Student: The starting design is this nanobody: QLQLVESGGGLVQAGGSMRLSCAASRNIDNDIVGWHRQAPGKQRELVAKILLRFIDYADSVKGRFTISRDNTKNTVYLQMNSLKVEDTAVYYCAATNIAAEEPYWGQGTQVTVSS

Its target is a STAS domain-containing protein from Wohlfahrtiimonas, possibly just one domain of it: MSDCLKATGQGVYQLIGEFNKFTIPEYDRVIRTAFKNEAPSLLSLNAVSRCDSAFVALLISYKHDYPSLALDAIPEQLSKLLMLYNVANWFTH

Structure prediction before any mutation:
């Protein structure tokens, strides 16, 4: 169905592709539909090819709605952005 | 363009309380809003920050300071209780819209705690 998301079961999802201010509005719609069917527990980011600060805002919104959500395989680019905005600790707790 | 105006600073005796306000010129519901302080001869440090349900405090103020917001007034507050002389500093409000990468700072308000 969607090229941006792969569900692997039991609340484990993989995000795929480029996440920026232009792609996020459509991708968010697809992802949230999936999350309503099965709440996320782990979100793998190893297939995210490019991202920017809009992706950080997107992930914060998911963590807000699903407080126990954990991230896996965080790309170095994303890790730097999380540190820049001083929000990395919100994803390690 | 965002303007931030801090208010509520002044002189207070140790053990007292004070509330700072940061009024924004636009909606800041989706901004990281933080209070920072800079004492004479020291580096500016984060005191507290808020975004959505997420709130963090510096260890030195936990249990004494409370950050909150009133989204109907585009205003963020810092309630400071059990004030100590070491809390004396200029307090700055900062707001960052992460998606737009636009950080903004207020001009600061002086807080002086006398013994």
């Amino acid at each position: 169905m969607s090229d941006c998301l792969k569900a692997t079961g039991q609340g484990v999802y993989q995000l795929i592709g480029e996440f920026n201010k232009f792609t996020i509005p459509e991708y968010d719609r697809v992802i949230r539909t999936a999350f309503k069917n099965e709440a996320p527990s782990l979100l793998s980011l190893n297939a995210v090819s490019r991202c920017d600060s809009a992706f950080v805002a997107l992930l914060i919104s998911y963590k807000h709605d699903y407080p126990s959500l954990a991230l896996d395989a965080i790309p170095e680019q994303l890790s730097k952005l999380l540190m820049l905005y001083n929000v990395a600790n919100w994803f390690t707790h | 363009q965002l303007q931030l105006v801090e208010s509520g600073g002044g002189l207070v005796q140790a053990g007292g309380s004070m509330r700072l306000s940061c009024a924004a010129s636009r909606n800041i519901d989706n901004d990281i809003v933080g209070w920072h302080r800079q004492a004479p001869g020291k580096q500016r440090e984060l005191v507290a920050k808020i975004l959505l349900r997420f709130i963090d405090y510096a260890d030195s103020v936990k249990g004494r300071f409370t950050i909150s917001r009133d989204n109907t007034k585009n205003t963020v507050y810092l309630q400071m209780n059990s004030l100590k002389v070491e809390d004396t500093a200029v307090y700055y409000c900062a707001a960052t819209n992460i998606a737009a990468e636009e950080p903004y700072w207020g001009q600061g308000t002086q807080v002086t705690v006398s013994s």

How does the nanobody sit on it?

Tutor: It has no reliable placement. All structures and outcomes here are computed rather than measured, so real binding may differ. Residues are numbered sequentially along each chain, not by an antibody scheme.

Student: The first step is I98A, in CDR3. What happens?

Tutor: It is inferior by the score. Alanine removes most of a branched hydrophobic side chain, but neither version docks convincingly, so contacts cannot explain the loss.

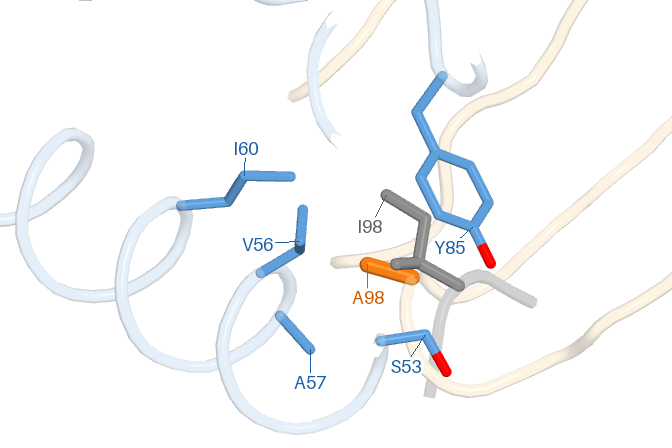
I98A beside target Ser53, Val56, Ala57, Ile60 and Tyr85, with the old side chain gray, the new one orange and target residues blue. Each close-up shows one of several predicted models, with close polar atoms joined by dashes; the text follows the consensus of the predictions, so the two can differ.

Student: What about L51F, in CDR2?

Tutor: It is predicted to bind worse. With an aromatic ring in place of leucine, the placement remains uncertain, and Leu51 stays.

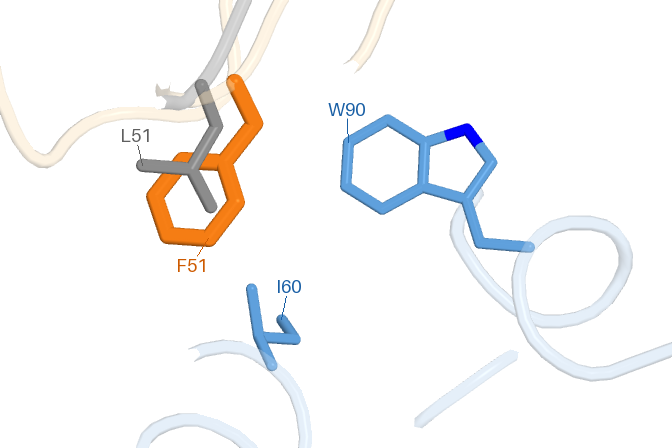
L51F with target Ile60 and Trp90.

Student: And A100E, in CDR3?

Tutor: The calculation disfavors it. The mutation adds length and negative charge, but there is still no dependable pose to show why that costs anything.

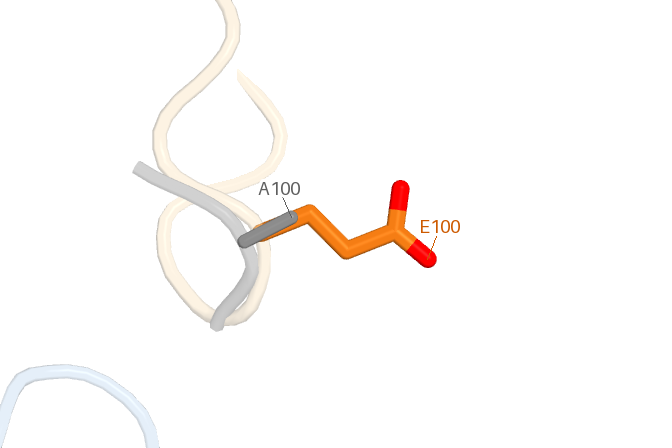
A100E, with no target residue close enough to draw.

Student: What does L51M do?

Tutor: It is predicted to bind far better and becomes the working design. The previously unsettled nanobody now takes a defined position, with Met51 against the target's Ile60 and Trp90. Methionine is hydrophobic, unbranched and flexible, so it may fit this patch in a way that branched leucine and rigid phenylalanine cannot.

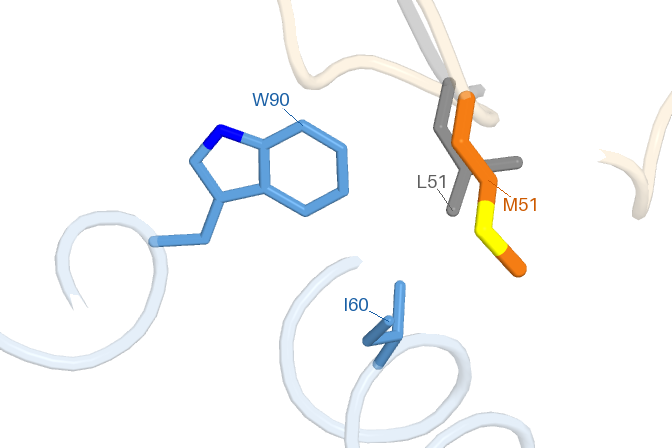
L51M with target Ile60 and Trp90.

Student: Next door in CDR2, how does L52Y fare?

Tutor: It is about level by the score, so Leu52 stays. Both side chains lie against Ile60, Ser61 and His64 on a target helix, and the larger ring finds no new partner.

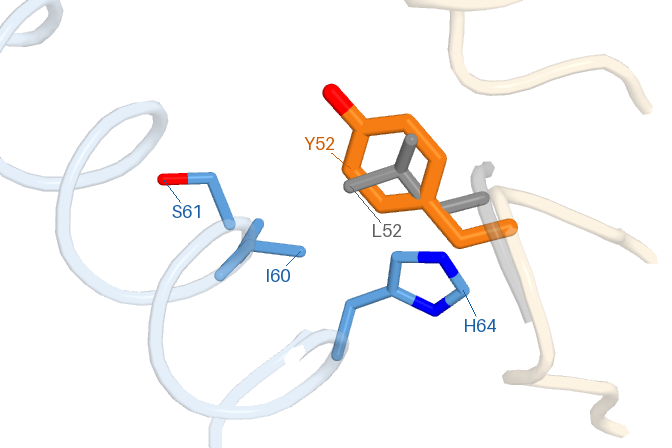
L52Y with target Ile60, Ser61 and His64.

Student: And N30K+L52Y, which pairs that mutation with one in CDR1?

Tutor: The modelled interface improves, and both are carried forward. Tyr52 keeps leucine's partners, and neither Asn30 nor Lys30 touches the target consistently. Meanwhile the binder's Arg53 gains a hydrogen bond to the backbone of target Lys63 and a contact with target Pro67. Since L52Y alone is neutral, Lys30 seems to contribute indirectly, by itself or with the tyrosine.

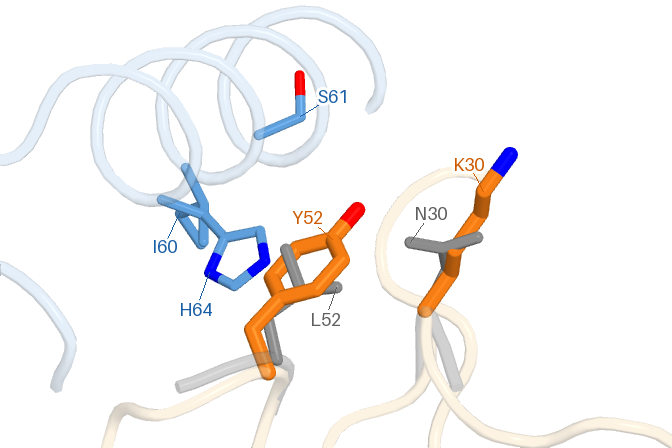
N30K+L52Y with target Ile60, Ser61 and His64.

Student: What comes of F54Y, in CDR2?

Tutor: It is a far poorer predicted binder. Phe54 nestles among the target's Ile60, Lys63, His64 and Trp90. Tyrosine gains a hydrogen bond to the Lys63 backbone but loses Ile60, and the binder's Arg53 loses its own bond to that backbone. The hydroxyl may pull the ring out of its hydrophobic seat, so a new hydrogen bond need not be a net gain.

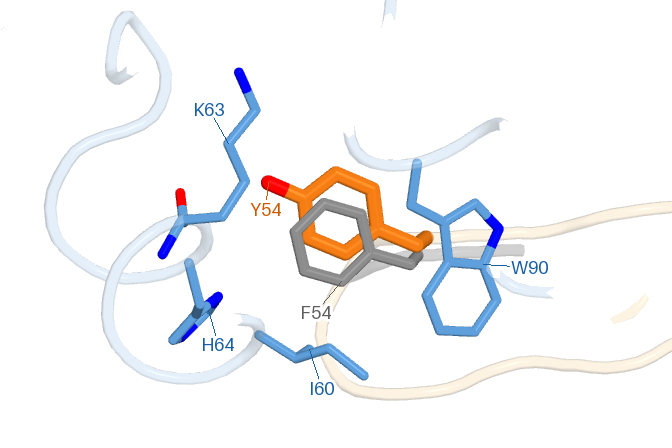
F54Y with target Ile60, Lys63, His64 and Trp90.

Student: How about R53K, in the same loop?

Tutor: Predicted binding is essentially unchanged, and Arg53 stays. Lysine keeps the positive charge but gives up the bond to target Lys63, and only grazes target His64 and Pro67, where arginine rests. Those particular contacts apparently count for little.

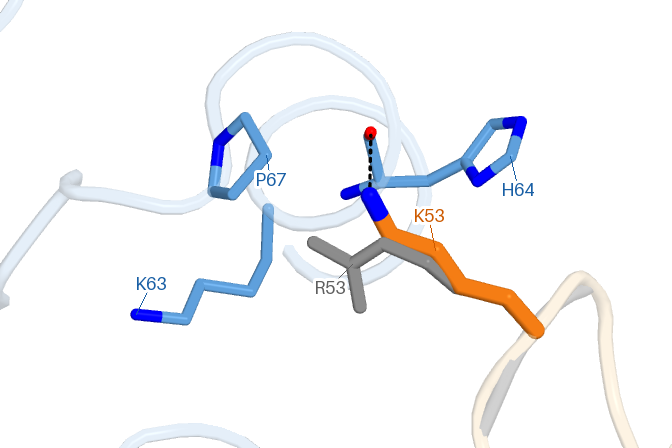
R53K with target Lys63, His64 and Pro67.

Student: Back in CDR3, what does I98T do?

Tutor: It is strongly disfavored by the calculation. Ile98 presses on the target's Val56 and Tyr85, while its backbone hydrogen-bonds to target Ser53. With the smaller, polar threonine, the nanobody no longer docks reliably. That suggests Ile98 is a hydrophobic anchor, consistent with the earlier alanine result.

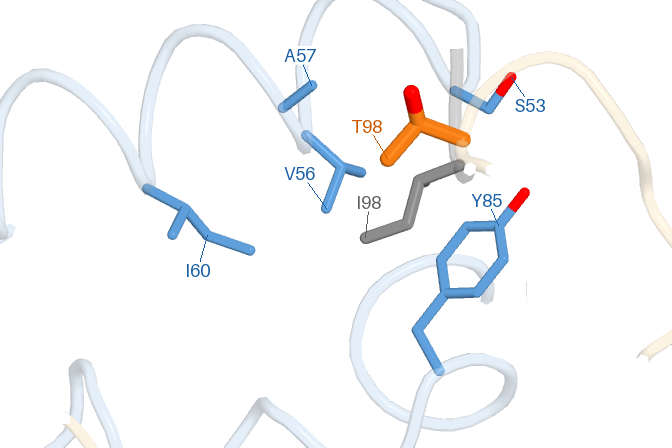
I98T with target Ser53, Val56, Ala57, Ile60 and Tyr85.

Student: And I32L, in CDR1?

Tutor: This is a better predicted binder, so Leu32 joins the working design. Isoleucine only brushes the target's Tyr85 and Val87, whereas leucine lies against its Trp90. Moving the branch point outward may help the side chain reach that ring. The gain comes even though the binder's Ile98 loses its backbone bond to target Ser53.

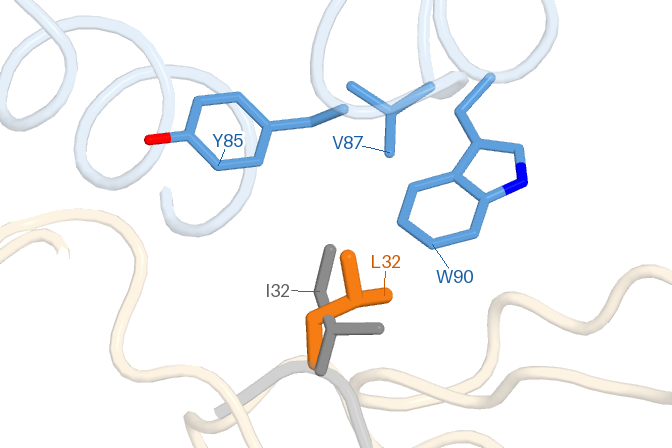
I32L with target Tyr85, Val87 and Trp90.

Student: What happens with F54S+I55L, both in CDR2?

Tutor: The modelled interface deteriorates sharply. Of phenylalanine's target partners, Ser54 keeps only Trp90, which Leu55 skims where Ile55 has no lasting contact. The binder's Asp56 loses its hydrogen bond to that tryptophan, although its Lys49 gains contact with target Asn86. Losing the ring's hydrophobic bulk is a plausible cause, but this step does not separate the mutations.

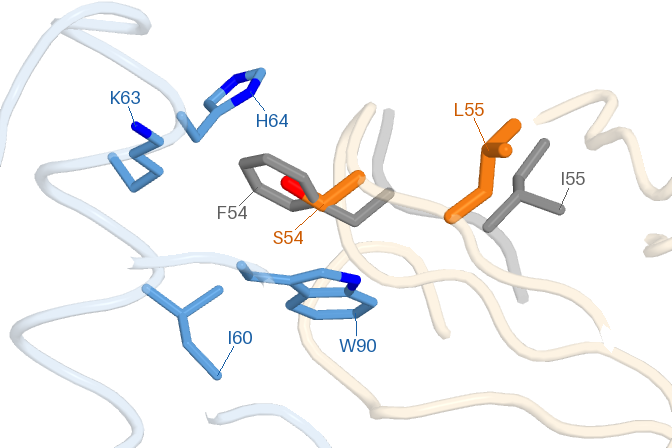
F54S+I55L with target Ile60, Lys63, His64 and Trp90.

Student: What about Y52F?

Tutor: It is predicted to bind worse, so Tyr52 stays. Without its hydroxyl, the ring still meets the target's Ile60, Ser61 and His64, and the contacts leave the loss unexplained.

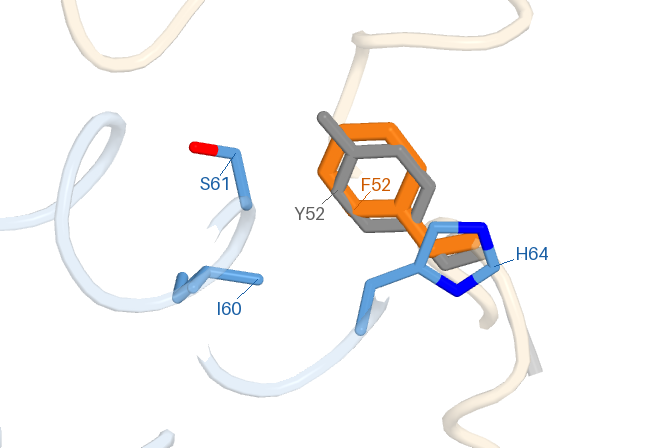
Y52F with target Ile60, Ser61 and His64.

Student: And Y52L, returning to the original residue?

Tutor: The calculation has no real preference, and the working design keeps tyrosine. Leucine holds target Ile60 and His64 but drops Ser61, while the backbone of the binder's Arg53 gains a hydrogen bond to His64. So the hydroxyl appears dispensable, and Lys30 looks the likelier source of the earlier paired gain.

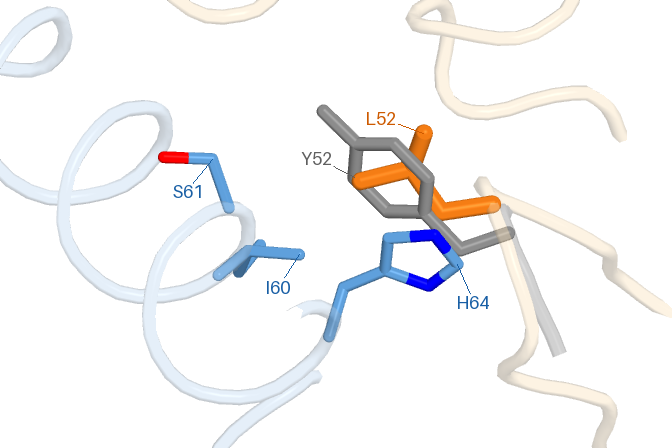
Y52L with target Ile60, Ser61 and His64.

Student: How does I98V fare?

Tutor: It comes out inferior by the score. Valine touches the same target residues, Ser53, Val56, Ala57 and Tyr85, and the binder's Leu32 also picks up Tyr85. Being a carbon shorter, valine probably fills the site less well, which fits the losses with alanine and threonine.

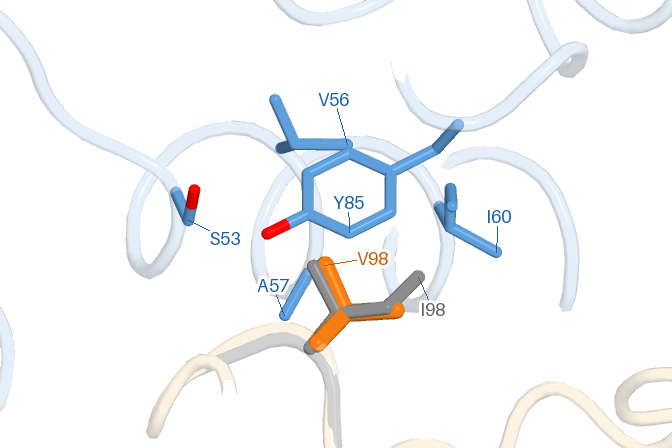
I98V with target Ser53, Val56, Ala57, Ile60 and Tyr85.

Student: What does F54L do?

Tutor: Predicted binding is about the same, and Phe54 stays. Leucine keeps the target's Lys63 and Trp90 but loses Ile60 and His64, and the binder's Asp56 loses its bond to Trp90. In possible compensation, binder Leu32 reaches target Val87, and the backbones of binder Arg53 and Ile55 bond to target His64 and Trp90, respectively. Hydrophobic bulk may matter more here than aromaticity.

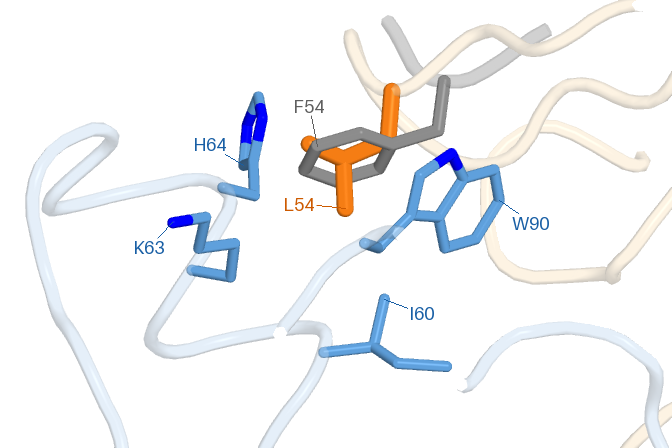
F54L with target Ile60, Lys63, His64 and Trp90.

Student: And D56L, also in CDR2?

Tutor: That gives a poorer predicted binder. Aspartate hydrogen-bonds to the target's Asn89 and Trp90, while leucine's side chain cannot and only grazes them and Asn86. The binder's Lys49 also leaves Trp90, and its hydrogen bond shifts from the backbone of target Asn86 to that of Tyr85. This spot seems to suit a hydrogen-bond acceptor.

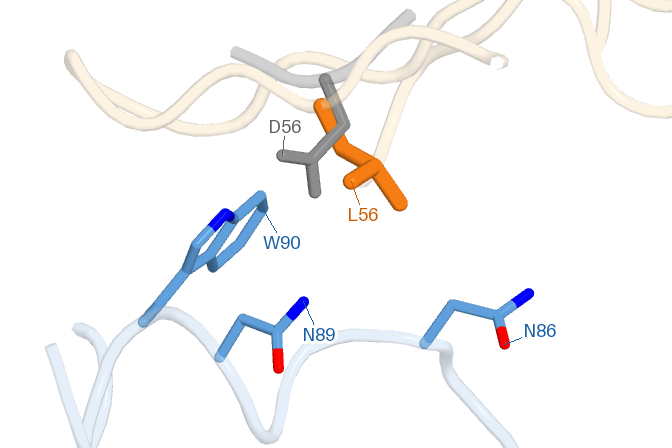
D56L with target Asn86, Asn89 and Trp90.

Student: What about P103E, in CDR3?

Tutor: It is favored by the calculation and is kept. Neither proline nor glutamate makes lasting contact with the target, but the binder's Thr96 now rests on target Tyr85. Removing proline's backbone constraint may let the loop settle differently, though the added charge could also matter.

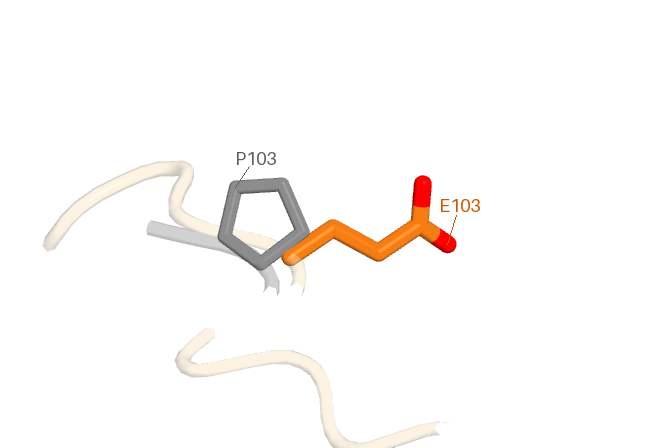
P103E, with no target residue near enough to show.

Student: Which design is best overall?

Tutor: The one carrying N30K+I32L+L51M+L52Y+P103E: QLQLVESGGGLVQAGGSMRLSCAASRNIDKDLVGWHRQAPGKQRELVAKIMYRFIDYADSVKGRFTISRDNTKNTVYLQMNSLKVEDTAVYYCAATNIAAEEEYWGQGTQVTVSS

It is predicted to bind far better than the starting design, and its interface is modelled with confidence.

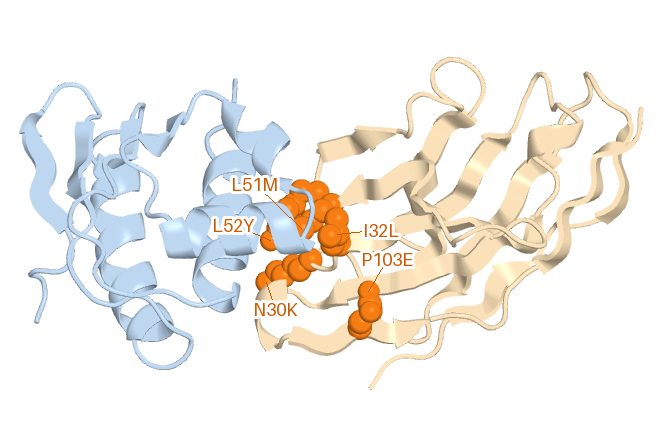
The whole final complex, with the target pale blue, the binder pale orange and side chains that differ from the start as orange spheres.

Student: So what does this target want from a binder?

Tutor: The predictions favor well-fitted hydrophobic side chains over the target's Ile60 and Trp90. On the binder, that means flexible Met51, Leu32 reaching the tryptophan, and phenylalanine or leucine at 54, with tyrosine or leucine at 52 along the target helix. They also favor a full-sized Ile98 against target Val56, Ala57 and Tyr85.

Around that core, the binder's Asp56 hydrogen-bonds to target Asn89 and Trp90, its Lys49 to the target's Asn86 backbone, and its Glu101 to target Ser53. Its Arg53 bonds to target His64, though lysine does about as well when tried at 53. Binder Lys30 and Glu103 appear to help without steady contact.

On the binder, the predictions argue against smaller or polar residues at 98, phenylalanine at 51 or 52, tyrosine at 54, the F54S+I55L pair, and leucine in place of Asp56.